# Designing a minibinder for a Caudoviricetes release factor domain protein

The target was a prokaryotic-type class I peptide chain release factors domain-containing protein from Caudoviricetes.

Target sequence: MNLDPADIRIDTFRKPGASAWVASVETCVRITHIPTGVFVERCDLRSAHANKSAAMADLRKKLDEMPKAKPRIYWTYYPKSRRGYWRVSAMPKPWKPEDAPAWDKAHEFARRLNDAITSKIEQERARLPVVDTVEQLKDLPPGSYIVSGEAAAELARQFAKRFD

Starting binder: QIDYEKLSPKEKKQYLKDIVELIAGFFDGDEKKLKPYKKIVDEYLDNPDISIEDSINKLVDKFIEAGRNQGLGPQEMQEQLN

Modelled complex:
């Protein structure tokens, strides 16, 4: 993980418990990665400069050891609306700005999947024969045709007669 | 939402690799299932006439076909017919 100086806060402070004749110098360093709140402290070396260099290395290692979040795609079906969509997993909290591009790309891919599925369904429906009369249905298996509004109305009328 | 014409060649390559990584997560890293997708990226890299959008569309189409073969097809279409 590259460290932008604008994302880094550096604080110095006196070594806890040091005697008064030694403790006049602030040799301890705390470095905070502001976007994540992750911090490190070093007090063990002889100067603030040495502790600062060590703390920067420690912070980079600690940030690199954090599991890198990766987006996942998955199919979600909503029974109430009877529709399914490709969805993207939520960004984990706390949100890290460096993760956003990965999620943007995942959302764009999911959008393309959903659009392509819709387009393929419409394309297949456009290829199905349009049935305009009830007589045309006699030899056609279910799902091999589209019923026109007029044929659907005629089927409804014929169905109602059977229950008269 | 993404303006592909503003991406550098390196960014375009990385974008296609990121899509394949996303697909890899879906297939749990199965290299046999990933081979067709990696081939599409390789064809883009080897042929200057292939646009990134054409390659993305190929990845989308291949993924949908794989989903159909695993029973993850368009359940919406099935329910519209029922």
């Amino acid at each position: 993980m590259n460290l932008d100086p604008a994302d880094i806060r550096i604080d110095t402070f006196r070594k806890p418990g040091a005697s008064a004749w030694v403790a006049s110098v602030e040799t301890c360093v705390r470095i905070t990665h502001i976007p994540t709140g992750v911090f490190v402290e070093r007090c063990d070396l002889r100067s603030a400069h040495a502790n600062k260099s060590a703390a920067m290395a420690d912070l980079r290692k600690k940030l690199d050891e954090m599991p890198k979040a990766k987006p996942r795609i998955y199919w979600t079906y909503y029974p109430k609306s009877r529709r399914g969509y490709w969805r993207v997993s939520a960004m984990p909290k706390p949100w890290k700005p460096e993760d956003a591009p990965a999620w943007d790309k995942a959302h764009e891919f999911a959008r393309r999947l959903n659009d392509a599925i819709t387009s393929k369904i419409e394309q297949e429906r456009a290829r199905l024969p349009v049935v305009d009369t009830v007589e045309q249905l006699k030899d056609l298996p279910p799902g091999s045709y589209i019923v026109s509004g007029e044929a659907a109305a005629e089927l409804a009328r014929q169905f109602a007669k059977r229950f008269d | 939402q993404i303006d592909y014409e503003k991406l550098s060649p390196k960014e375009k390559k990385q974008y296609l690799k990121d899509i394949v990584e996303l697909i890899a997560g879906f297939f749990d890293g199965d290299e046999k299932k990933l081979k067709p997708y990696k081939k599409i990226v390789d064809e883009y890299l080897d042929n200057p006439d292939i646009s990134i959008e054409d390659s993305i569309n190929k990845l989308v189409d291949k993924f949908i076909e794989a989903g159909r073969n695993q029973g993850l097809g368009p359940q919406e279409m099935q329910e519209q017919l029922n």

All structures and binding outcomes here were computed, not measured.

## Helices 1 and 3 and their neighbors

The first candidate put lysine in place of the binder's Glu21, tryptophan in place of Phe63 and glutamate in place of Gln75. On the target, Glu21 had paired with Lys70, Phe63 had packed against Ile73, Trp86, Phe109 and Leu113, and Gln75 had grazed Tyr77. Predicted binding was far weaker than for the starting design, with no reliable pose. Charge repulsion or crowding could have been responsible.

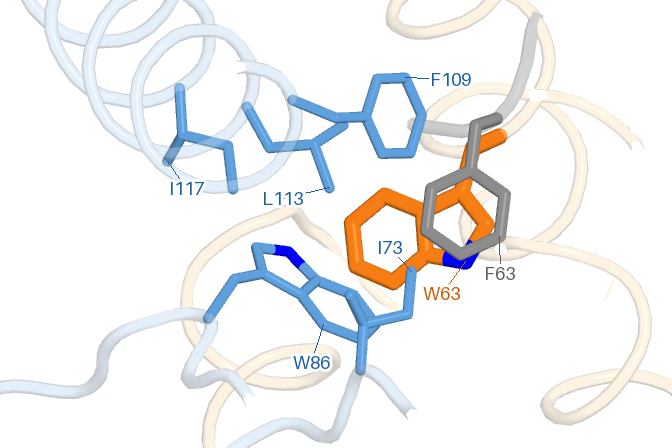
Tryptophan in place of Phe63, overlaid on the earlier pose near target Ile73, Trp86, Phe109 and Leu113, with the old side chain gray, the new orange and the target's residues blue. In every panel, a dashed line is a polar contact in that particular model; the text goes by what most predictions agree on, which may be fewer bonds.

Next came serine in place of Tyr15, a helix 1 residue resting on the target's Lys105. The mutation appeared beneficial to predicted binding, making this the current lead. Ser15 still touched Lys105, while binder Tyr4 and Asn57 lost hydrogen bonds to target Arg112, so the contacts did not explain the gain.

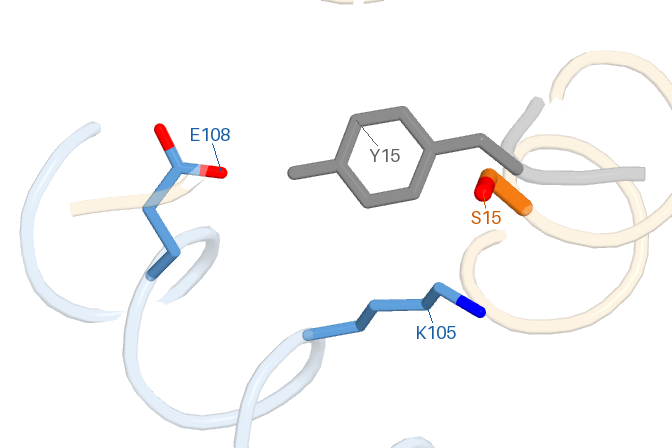
Serine in place of Tyr15, beside target Lys105 and Glu108.

Leucine then went in place of Phe26, which lay against the target's Ile73 and Trp86. This was computed to reduce affinity sharply, leaving no dependable pose. Leucine is also hydrophobic, so the site may have needed the ring's broad, flat surface.

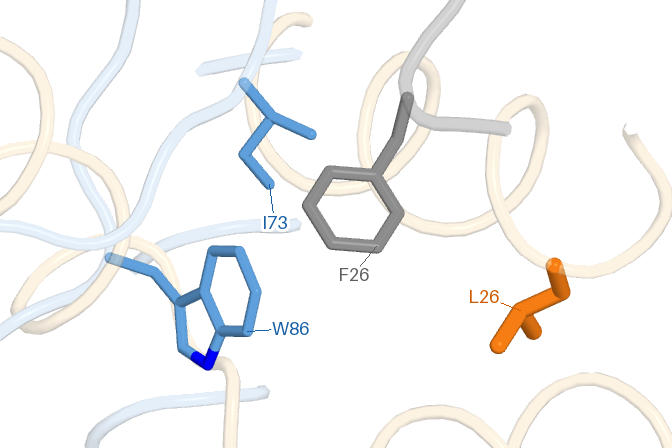
Leucine in place of Phe26, overlaid on the earlier pose near target Ile73 and Trp86.

Another candidate combined arginine in place of Glu21, valine in place of Pro74 and methionine in place of Glu79. Besides Glu21's salt bridge, this involved Pro74's packing on target Lys120 and Ile121, and Glu79's faint contact with Tyr77 and Arg82. The binder's modelled hold loosened greatly, and its placement became uncertain. A positive charge facing Lys70 was again a suspect, though never tested alone.

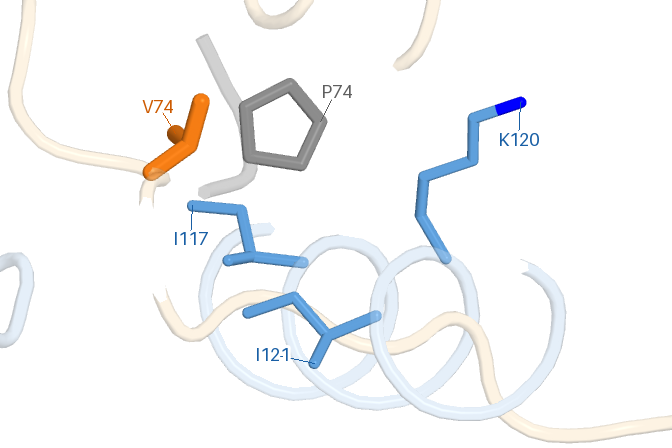
Valine in place of Pro74, overlaid on the earlier pose near target Ile117, Lys120 and Ile121.

The following candidate had leucine in place of Ile2, aspartate in place of Phe26 and threonine in place of Val60. Ile2 had touched target Asp104, Lys105 and Glu108; Phe26, Ile73 and Trp86; and Val60, Phe109, Arg112 and Leu113. The predicted interface became much weaker, without a convincing pose. Losing Phe26's ring might have sufficed, and polar groups probably suited these greasy sites poorly.

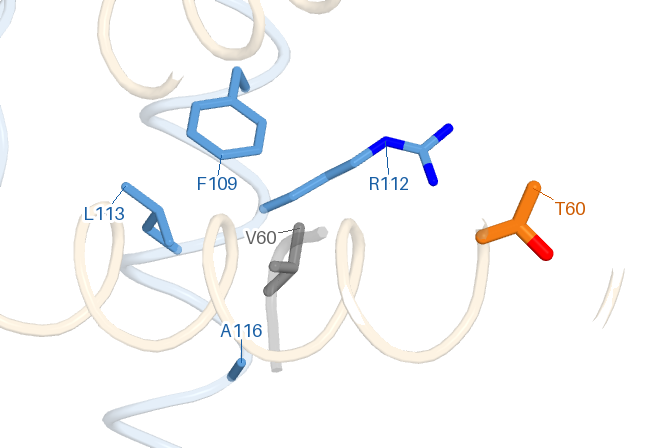
Threonine in place of Val60, overlaid on the earlier pose near target Phe109, Arg112 and Leu113.

## The target's Arg112 and Arg72

In helix 3, asparagine went in place of Glu53, a salt-bridge partner of target Arg112. This variant was expected to bind more strongly and became the current lead, keeping Ser15. Asn53 hydrogen-bonded to the same arginine. A neutral amide may have satisfied it at a lower cost in shedding water.

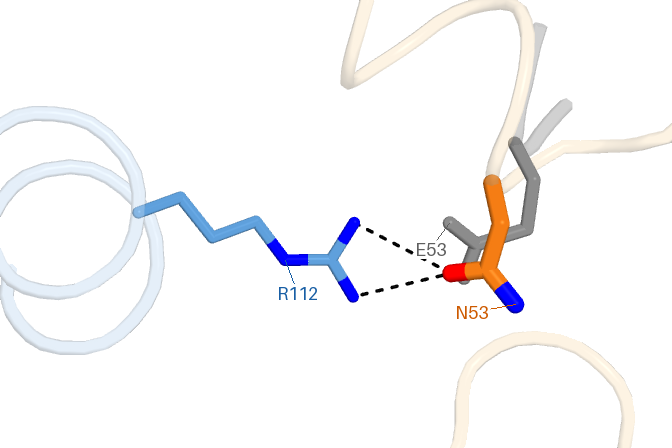
Asparagine in place of Glu53, beside target Arg112.

Threonine in place of Asp28 changed a binder loop residue that formed a salt bridge with target Arg72. It appeared highly detrimental to predicted binding, and no trustworthy pose emerged. The charge pair may have anchored this edge, or aspartate may have shaped the loop.

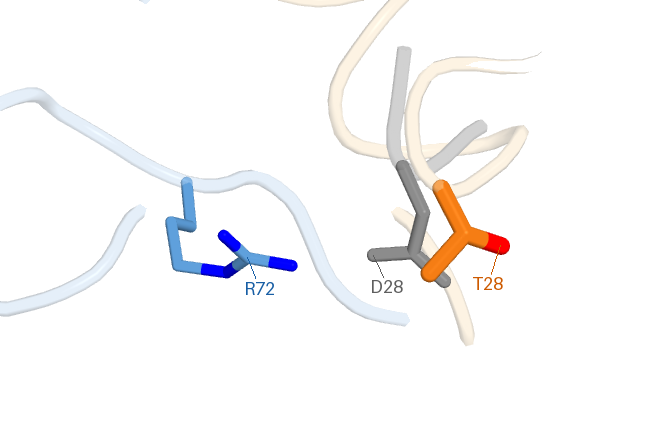
Threonine in place of Asp28, overlaid on the earlier pose near target Arg72.

Then came aspartate in place of Asn57, which in the current lead hydrogen-bonded to target Arg112. The mutation was computed to be roughly affinity-neutral and was not kept. Asp57 made a salt bridge to Arg112, and binder Glu21 gained packing on Lys70, but binder Tyr4 slipped off Arg112. Here too, an opposite charge seemed to offer this arginine no advantage.

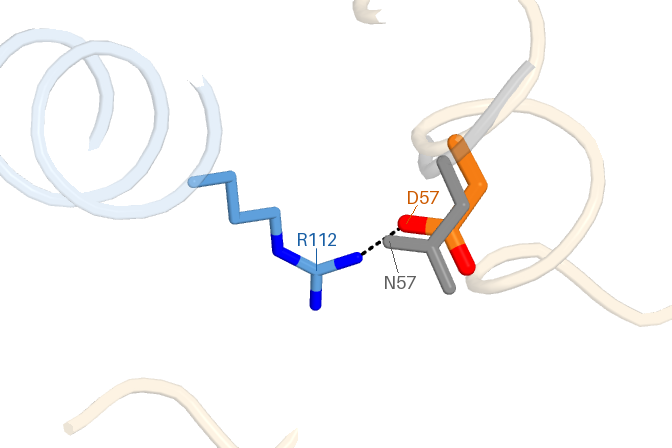
Aspartate in place of Asn57, beside target Arg112.

## Around the target's Phe109

Glutamate went in place of Leu59, a helix 3 residue that only brushed target Phe109. The modelled hold slackened drastically, with no credible pose. Such slight contact hardly explained this; the leucine may have supported the binder's own core, where a charge would be costly.

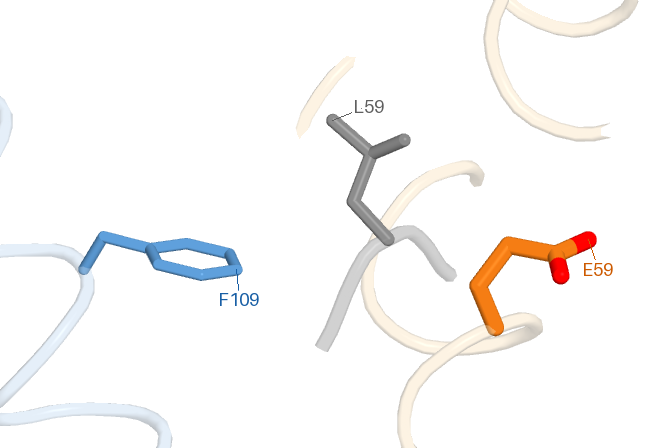
Glutamate in place of Leu59, overlaid on the earlier pose near target Phe109.

Tyrosine in place of Phe63 added a hydroxyl to a ring then nestled against target Ile73, Trp86 and Leu113. The interface was predicted to weaken greatly. The pose shifted, leaving Tyr63 on Phe109, while binder Tyr4, Ser15 and Phe26 lost their packing on Arg112, Lys105 and Ile73, respectively. The pocket probably had little room for anything larger or more polar, consistent with the earlier tryptophan.

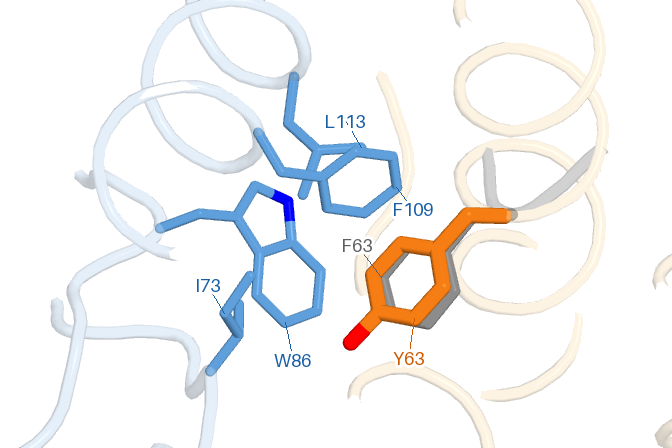
Tyrosine in place of Phe63, among target Ile73, Trp86, Phe109 and Leu113.

Back in helix 1, threonine went in place of Leu22, which reached target Pro71, Arg72, Ile73, Ala106 and Phe109. Expected binding fell far below the current lead's, and the binder found no clear position. A shorter, polar side chain likely left this hollow unfilled.

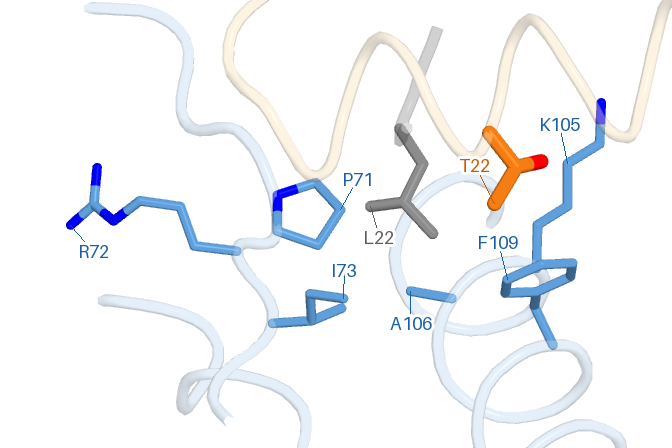
Threonine in place of Leu22, near target Pro71, Arg72, Ile73, Ala106 and Phe109.

## The rim and adjoining helices

Isoleucine went in place of Arg68, a helix 3 residue paired with target Glu124. This appeared inconsequential for predicted binding and was not adopted. Ile68 made no lasting target contact, suggesting the salt bridge was dispensable. Gains elsewhere, such as binder Glu76 on Trp75, may have offset losses such as binder Pro74 on Ile117.

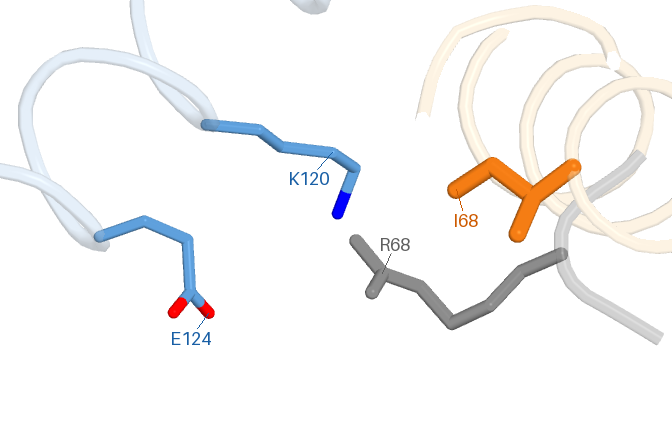
Isoleucine in place of Arg68, near target Lys120 and Glu124.

One candidate put serine in place of each of Asn53, Leu59 and Leu81. Asn53 had hydrogen-bonded to target Arg112, Leu59 had skimmed Phe109, and Leu81 had no steady partner. The set was computed to cut affinity severely, with no reliable pose. A polar residue at 59 was a plausible cause, although serine at 53 might also have fallen short of the arginine.

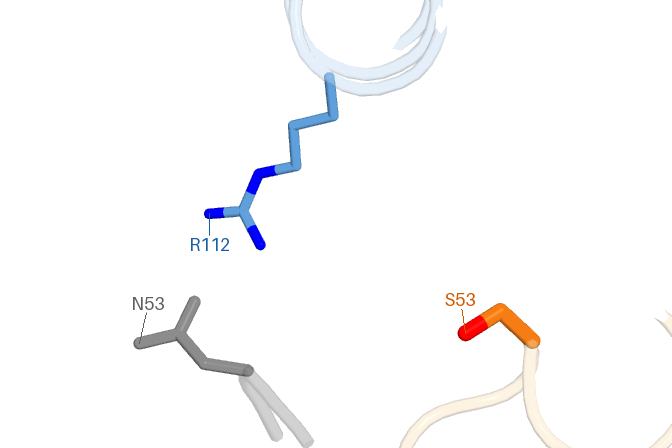
Serine in place of Asn53, overlaid on the earlier pose near target Arg112.

Another put phenylalanine in place of both Tyr4 and Met77, and asparagine in place of Leu81. Tyr4 had rested on target Glu108 and Arg112, and Met77 on Trp75, while Leu81 lacked a steady contact. The predicted hold tightened, and all these mutations entered the current lead. Phe4 added contact with Lys105, Phe77 settled on Ile117, binder Pro74 picked up Trp75, and Asn81 stayed free. Better nonpolar packing may have helped, but no single mutation could be credited.

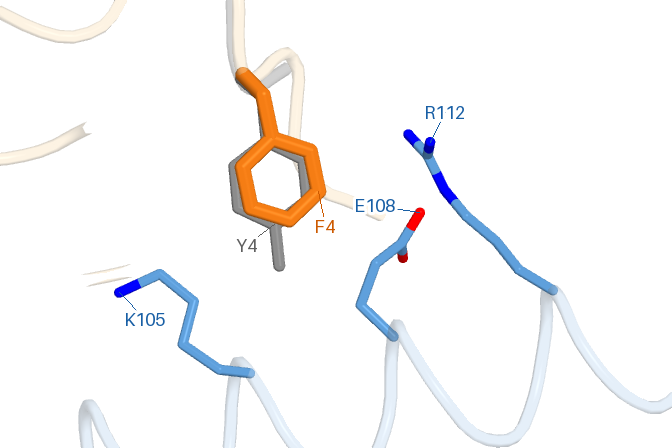
Phenylalanine in place of Tyr4, beside target Lys105, Glu108 and Arg112.

Histidine in place of Phe26 came with glutamate in place of Leu59 and asparagine in place of Asp61. The old residues had, respectively, packed on target Ile73 and Trp86, grazed Phe109, and paired with Lys120. The modelled interface became far weaker, without a settled pose. Glu59 had already done as much alone, so the other mutations could not be judged.

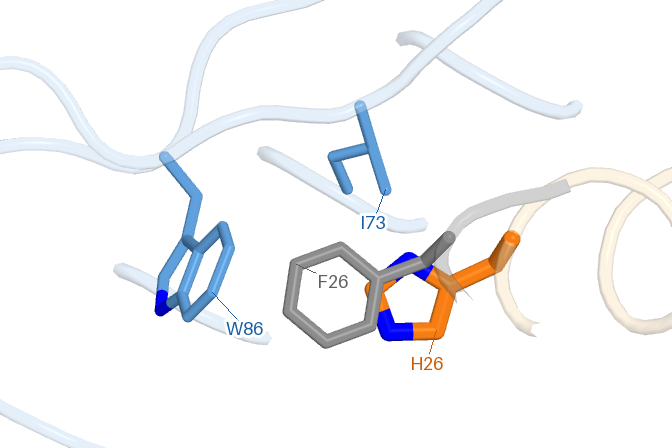
Histidine in place of Phe26, overlaid on the earlier pose near target Ile73 and Trp86.

## The interface as a whole

The best design carried Phe4, Ser15, Asn53, Phe77 and Asn81. It was predicted to bind far better than the start, with a confidently modelled interface.

Final binder: QIDFEKLSPKEKKQSLKDIVELIAGFFDGDEKKLKPYKKIVDEYLDNPDISINDSINKLVDKFIEAGRNQGLGPQEFQEQNN

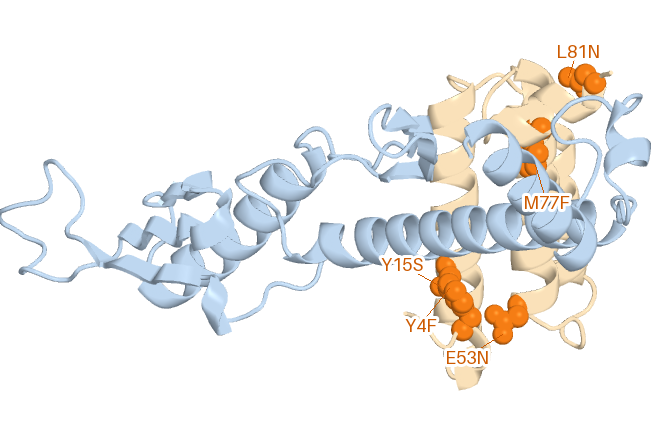
The final complex, with the target pale blue, the binder pale orange and side chains that differ from the start as orange spheres.

The predictions favored a hydrophobic center on the target's Ile73, Trp86, Phe109 and Leu113: binder leucine at 22 and phenylalanine at 26 and 63, with Val60 alongside and Leu59 in support. Around it, they favored aspartate at 28 for Arg72, asparagine at 53 for Arg112, and serine over tyrosine at 15. Phenylalanines at 4 and 77 were favored only as a set with Asn81. Glu21 and Asp61 kept salt bridges to the target's Lys70 and Lys120, though neither was tested alone, while positions 57 and 68 tolerated change.

The predictions argued against shrinking Leu22 or Phe26, enlarging Phe63, making position 59 polar or removing Asp28, and more tentatively against a positive charge at 21.